# Nanobody variants against SdhE

The target is the FAD assembly factor SdhE from Alphaproteobacteria.

Target sequence: MTQAETQPDAAETRLKRLRFRAWHRGIKEMDIILGSFADKELAGLGADDLDRFEALLEVPDTQLYNWVSGREPVEDAHDHDLFRRICAFEDLSSRI

Starting nanobody, numbered sequentially along the chain: EVQLVESGGGLVQPGGSLTLSCAASGFIFRYAFMAWYRQAPGKKRELVAGITGSGGAVYMDSVKGRFTISRDNAKNSVYLQMNSLRAEDTAVYYCATRRFIDDELKSVWGQGTLVTVSS

Modelled complex:
């Protein structure tokens, strides 16, 4: 079922999927942070940063929440520029 | 009670240097992501630099190579070394973090310290 690459750009399809996953994590504050970041920044990320973002989405939501909020130190594998930008990202839900 | 107190602002000539400090209390500092934001008159507050508990840093493009964020976990302090200052760096600088308060992530800000870059 994975051979539909001629159909809208495979990169565009990946972005839509990642954006959807970011908004549907389970913890409201994490949905807002990751979803808002994805809406604004995801299209501008290169392939390596998209891979990093996708890897962060695999982290259990409570663990990611603990890293972003400073309750636990981030694991070295995820302590990269993208994670730091997410930590610095303001909650943009109020910008509507 | 969480408190952030900035210091080190002042008047400096273009090309000069300043070091901002932020003293933090009321939370487990060594785990927290800490950031410096700035707000120039008539503009929105913008991120300048941020640092994770382990020391990884991020910078806005316009300050890369000129500003350095650092932290001292023993003193519960974060610093911003500002070199090669320009007029457009004039702003109130705020230390900031996000904290769990009653199971919600809330932003905590200091009162700010003014940096003026002028001849």

Every structure and outcome here is a model's prediction, not an experimental measurement.

## Side chains across the three CDRs

Step 1 scores F33V, in CDR1. The predicted verdict is a loss against the starting design. Neither version can be placed reliably on the target, so no contact explains the cost of trading the ring for a small branched side chain.

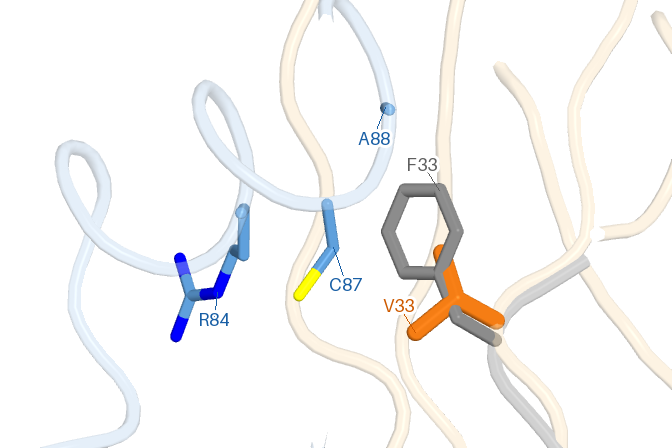
F33V, with the old side chain in gray, the new one in orange and target residues R84, C87 and A88 in blue. These views use one predicted model apiece and draw its polar contacts as dashes; the text counts only contacts that most of the models share.

In step 2, the expected effect of F100Y, in CDR3, is that binding stays about the same. The added hydroxyl leaves the binding mode uncertain, and the starting sequence remains the working design.

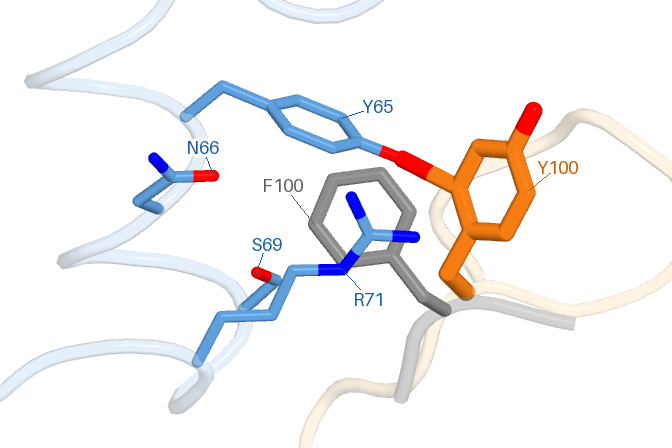
F100Y beside target residues Y65, N66, S69 and R71.

Step 3 evaluates A32H with F33Y, both in CDR1. This binder is predicted to bind more weakly than the working design and is dropped. Both side chains become larger and more polar, but with no dependable structure, neither can be singled out.

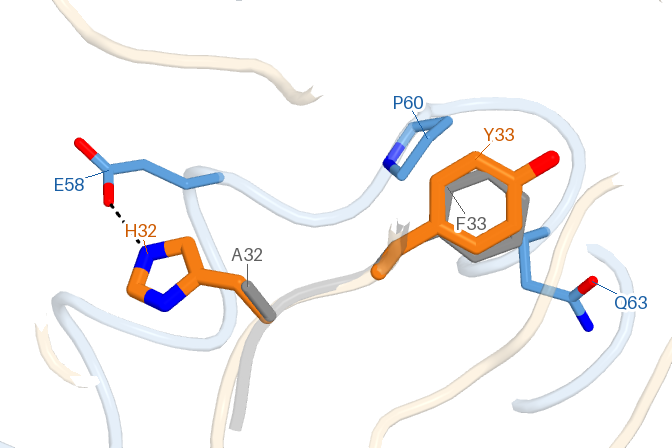
A32H and F33Y near target E58, P60 and Q63, with the old binder laid onto the new pose.

Step 4 brings the CDR2 variant G56L, which is expected to bind the target worse. Leucine adds bulk and restricts the backbone, though the placement is too uncertain to show whether either matters. Glycine stays.

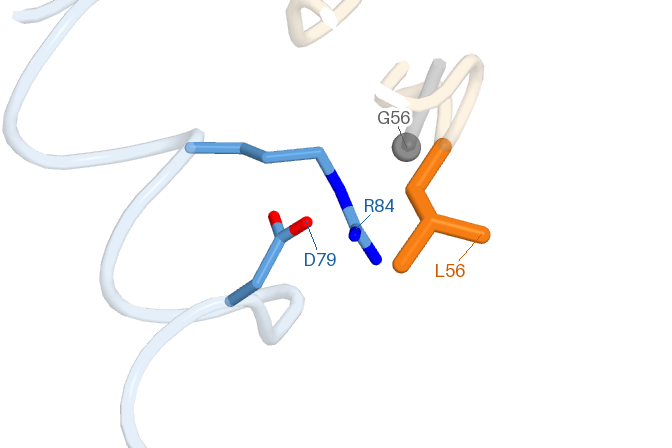
G56L with target residues D79 and R84.

## CDR2 and its partners around target residues 74 to 88

Step 5 combines S54N in CDR2 with E104G in CDR3. Predicted recognition of the target is better, and this becomes the working design. The binder now has a defined pose, in which N54 hydrogen bonds to target D79 and to the backbone of target V74. Binder G104 only grazes target E29, so removing the glutamate may relieve repulsion between negative charges. This step cannot divide the credit between the substitutions.

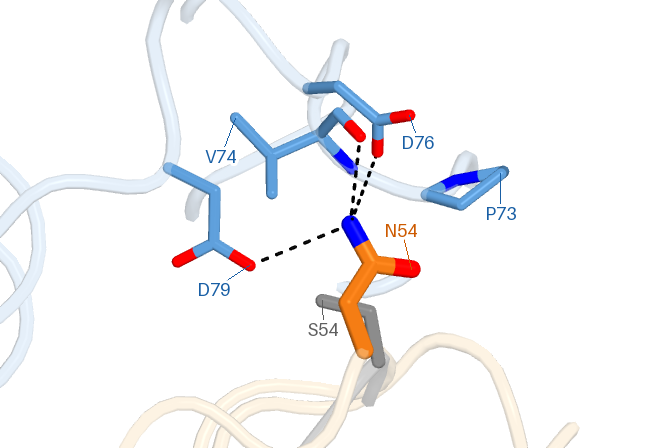
S54N among target residues P73, V74, D76 and D79.

For the T52N and N54W variant of step 6, the computed strength of binding shrinks sharply, and the pair is dropped. In the working design, T52 hydrogen bonds to target D79 and rests against D79, F83 and R84, while binder N54 supplies its own hydrogen bonds. The variant has no reliable placement. Tryptophan may be too bulky here, or asparagine may pack less well than threonine.

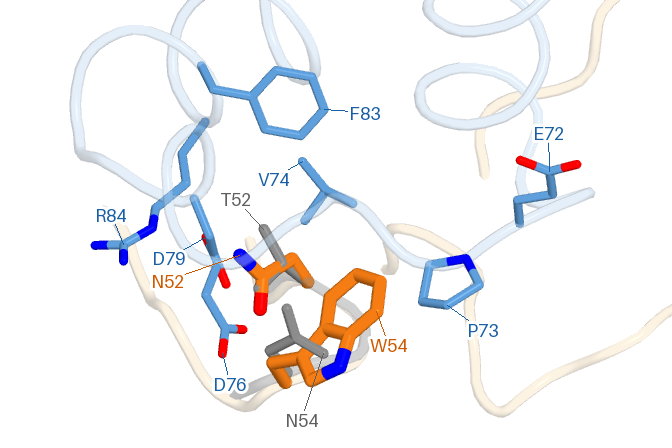
T52N and N54W laid onto the earlier design's pose, near target V74, D79, F83 and R84.

Step 7 scores F33M in CDR1, and the predicted verdict is a loss. The binder's F33 ring lies against target R84, C87 and A88, whereas methionine leaves the pose unresolved. Since valine also fares worse, this helical surface seems to prefer a flat, rigid ring to other nonpolar shapes. F33 stays.

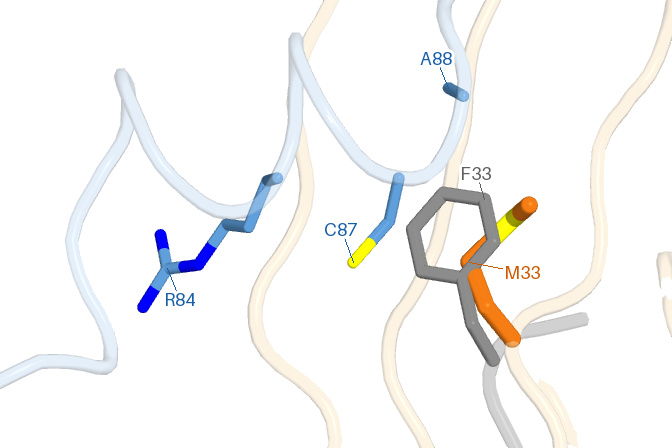
F33M facing target residues R84, C87 and A88.

In step 8, the predicted effect of T52I with G104L is stronger binding, and both enter the working design. I52 gives up the hydrogen bond to target D79 but still covers target F83 and R84, while L104 reaches target I32. Binder F100 gains contact with target E29 and V68, and binder R98 with target E90. Some contacts go, including the bond from binder N54 to the target's V74 backbone. Added nonpolar packing plausibly outweighs those losses.

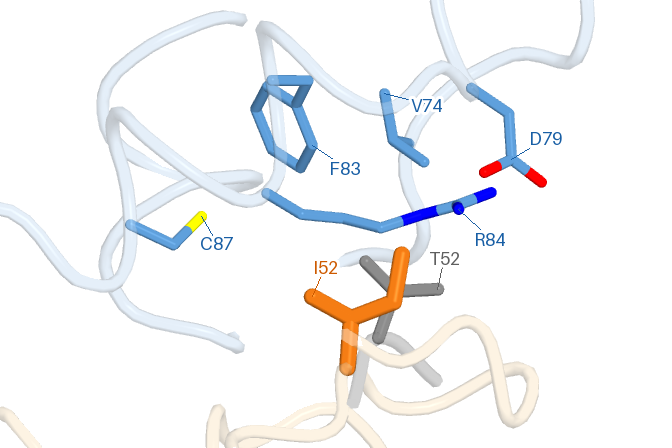
T52I among target residues V74, D79, F83, R84 and C87.

Step 9 evaluates N54S, which restores the starting residue. This binder is predicted to bind more strongly than the working design and replaces it. Both side chains hydrogen bond to target D79, so the contacts do not explain the gain. The result hints that E104G drives the improvement in step 5, although the surrounding sequence now differs.

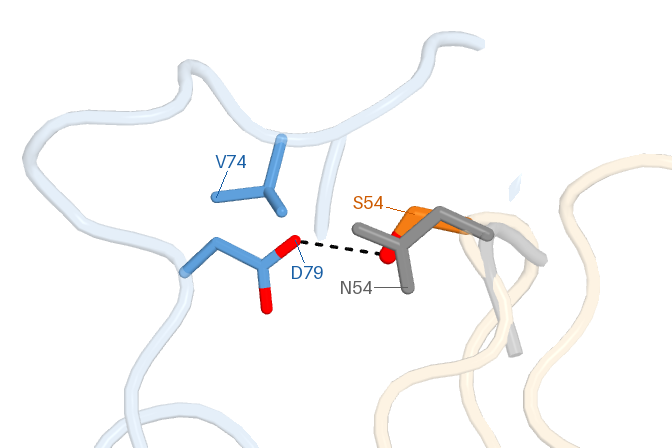
N54S beside target residues V74 and D79.

## CDR3 and the CDR1 edge

Step 10 pairs Y31V with D103E, and the variant is expected to bind the target far worse. Binder Y31 normally lies along the target loop at G70, E72 and P73. Binder D103 forms a salt bridge with target K28 while sitting near the like-charged target E29. The variant has no trustworthy pose and is dropped. Valine may be too short to cover the loop, and glutamate keeps the awkward charge, but their effects are not separated.

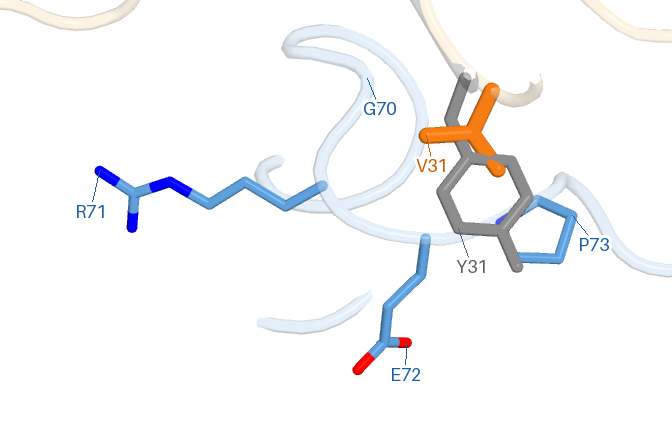
Y31V next to target residues G70, R71, E72 and P73.

In the R99S variant of step 11, predicted recognition of the target is far poorer. Neither residue makes steady contact with the target, yet the pose shifts. Binder R98 loses its salt bridge to target E90, and binder F100 leaves target E29 and V68 and picks up R71. New contacts from binder L105 to target Y65 and S69 do not compensate. R99, which may hold CDR3 in shape, is kept.

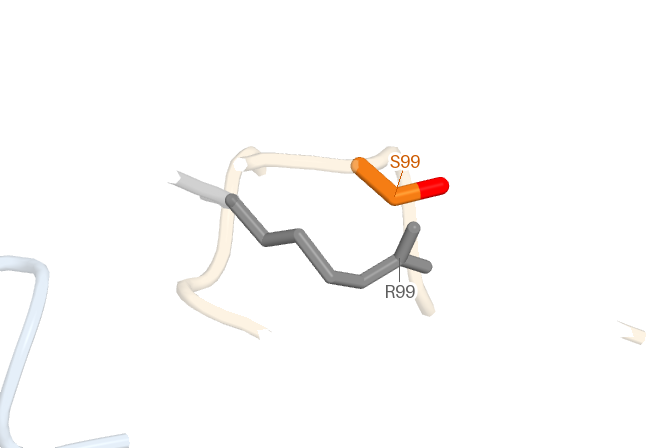
R99S, with no target residue close enough to be drawn.

For the L104G variant of step 12, the modelled strength of binding falls steeply. Leucine rests on target I32, whereas glycine only brushes target E29. Binder L105 also loses target V68, although contacts appear elsewhere, such as binder F100 with target I33. This single substitution shows that the leucine matters, probably as a hydrophobic anchor for the loop, and it stays.

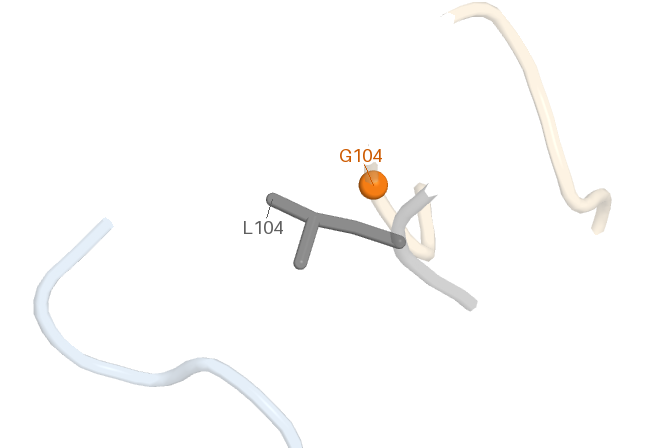
L104G, with the old binder laid onto the new pose and no target residue near enough to draw.

## The surface around target D79, R84 and E90

Step 13 scores I52N with S54H. The predicted verdict is a loss, and neither is kept. N52 hydrogen bonds to target D79 but abandons target F83 and R84, while H54 meets target P73 and bonds to the target's V74 backbone. The pose shifts: binder Y37 gains contacts with target A88 and E90, but the salt bridges from binder R98 to target E90 and binder D103 to target K28 break. The new contacts apparently do not repay the lost packing and charge pairs.

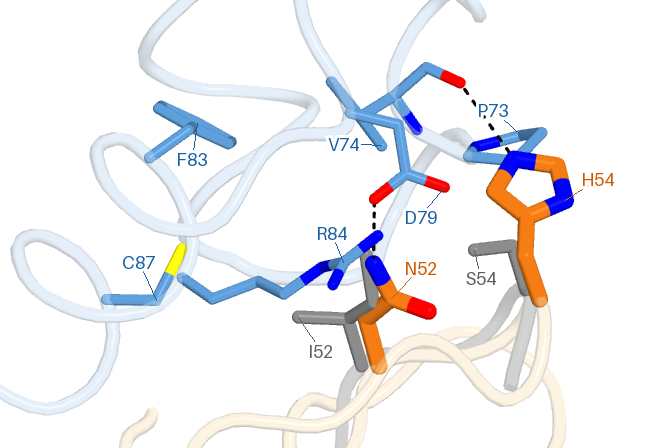
I52N and S54H with target residues P73, V74, D79, F83, R84 and C87.

In step 14, the predicted effect of V58S with S107M is much weaker binding, so the working design stands. Binder V58 sits against target R84, and binder S107 hydrogen bonds to target E90. The substitutions remove nonpolar surface from the first site and a hydroxyl from the second, and the binder no longer settles in a clear position. Either could be responsible.

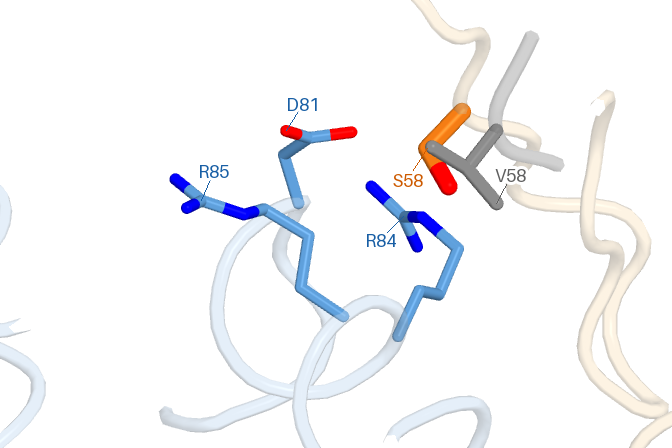
V58S near target residues D81, R84 and R85.

Step 15 evaluates G56L again, now on the current working design. This binder is predicted to bind far more weakly. G56 only skims target R84, and leucine makes the pose unreliable. Together with step 4, this suggests that the CDR2 turn needs glycine's small size or backbone freedom, and G56 stays.

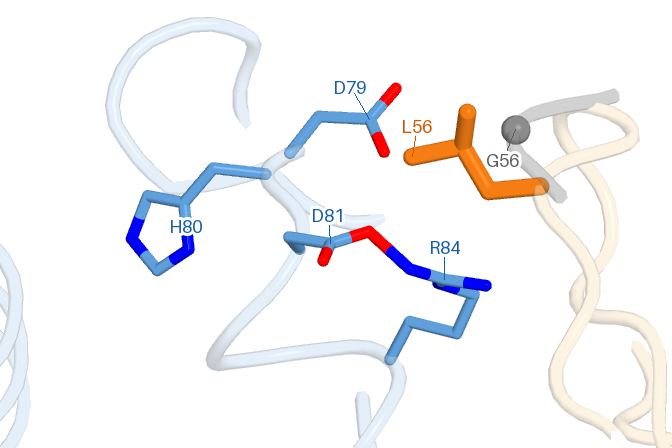
G56L with target residues D79, H80, D81 and R84.

## CDR3 against the helix at target residues 28 to 33

Step 16 brings L105K, which is expected to bind the target worse and is dropped. Leucine nestles against target I33 and V68, while lysine lies against target E29 instead. Binder R98 loses its hydrogen bond to the target's F89 backbone, and binder D103 its salt bridge to target K28. A charged side chain probably suits this nonpolar patch poorly, even with an acid nearby.

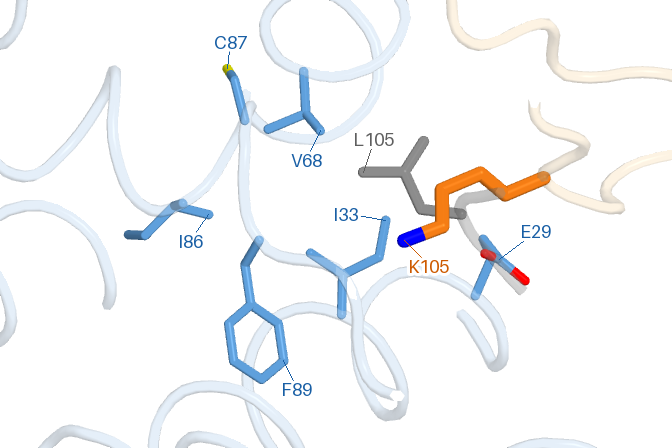
L105K among target residues E29, I33, V68, I86, C87 and F89.

In the D103W variant of step 17, predicted recognition of the target is better, and the substitution is kept. Tryptophan gives up the salt bridge to target K28 and lies against both K28 and E29. The gain may come from covering their aliphatic stems while ending the repulsion with target E29. Binder L104 also reaches target L92, binder L105 target C87, and framework Y37 target E90.

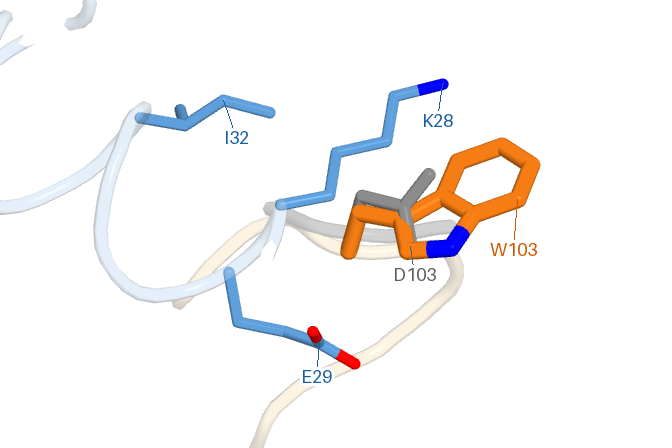
D103W beside target residues K28, E29 and I32.

## The whole interface

The best design is that of step 17, which differs from the start by T52I, D103W and E104L. It is predicted to bind far better than the start, with moderate confidence in the modelled interface.

Final sequence: EVQLVESGGGLVQPGGSLTLSCAASGFIFRYAFMAWYRQAPGKKRELVAGIIGSGGAVYMDSVKGRFTISRDNAKNSVYLQMNSLRAEDTAVYYCATRRFIDWLLKSVWGQGTLVTVSS

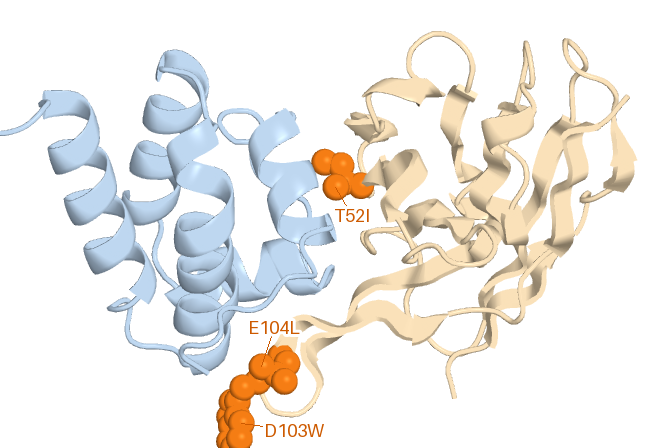
The final complex, with the target in pale blue, the binder in pale orange and side chains that differ from the start as orange spheres.

The predictions favor a CDR3 rich in large hydrophobic side chains: W103 over target K28 and E29, L104 on target I32 and L92, and L105 on target I33, V68 and C87. Binder F100 spans target E29, M30, Y65, V68 and S69. Beside this patch, binder R98 and S107 make polar contacts with target E90, and R98 also bonds to the target backbone at C87 and F89.

Along target residues 83 to 88, the models favor a phenylalanine ring at binder position 33, accompanied by nonpolar L47, I52 and V58. A small serine at binder position 54 serves target D79, and binder Y31 covers the target loop around E72. Support for Y31, I52, V58 and S107 comes only from contacts and paired substitutions.

The predictions argue against bulk at binder position 56, aliphatic replacements at 33, glycine at 104 and lysine at 105. They also favor keeping R99, even though it makes no steady contact with the target.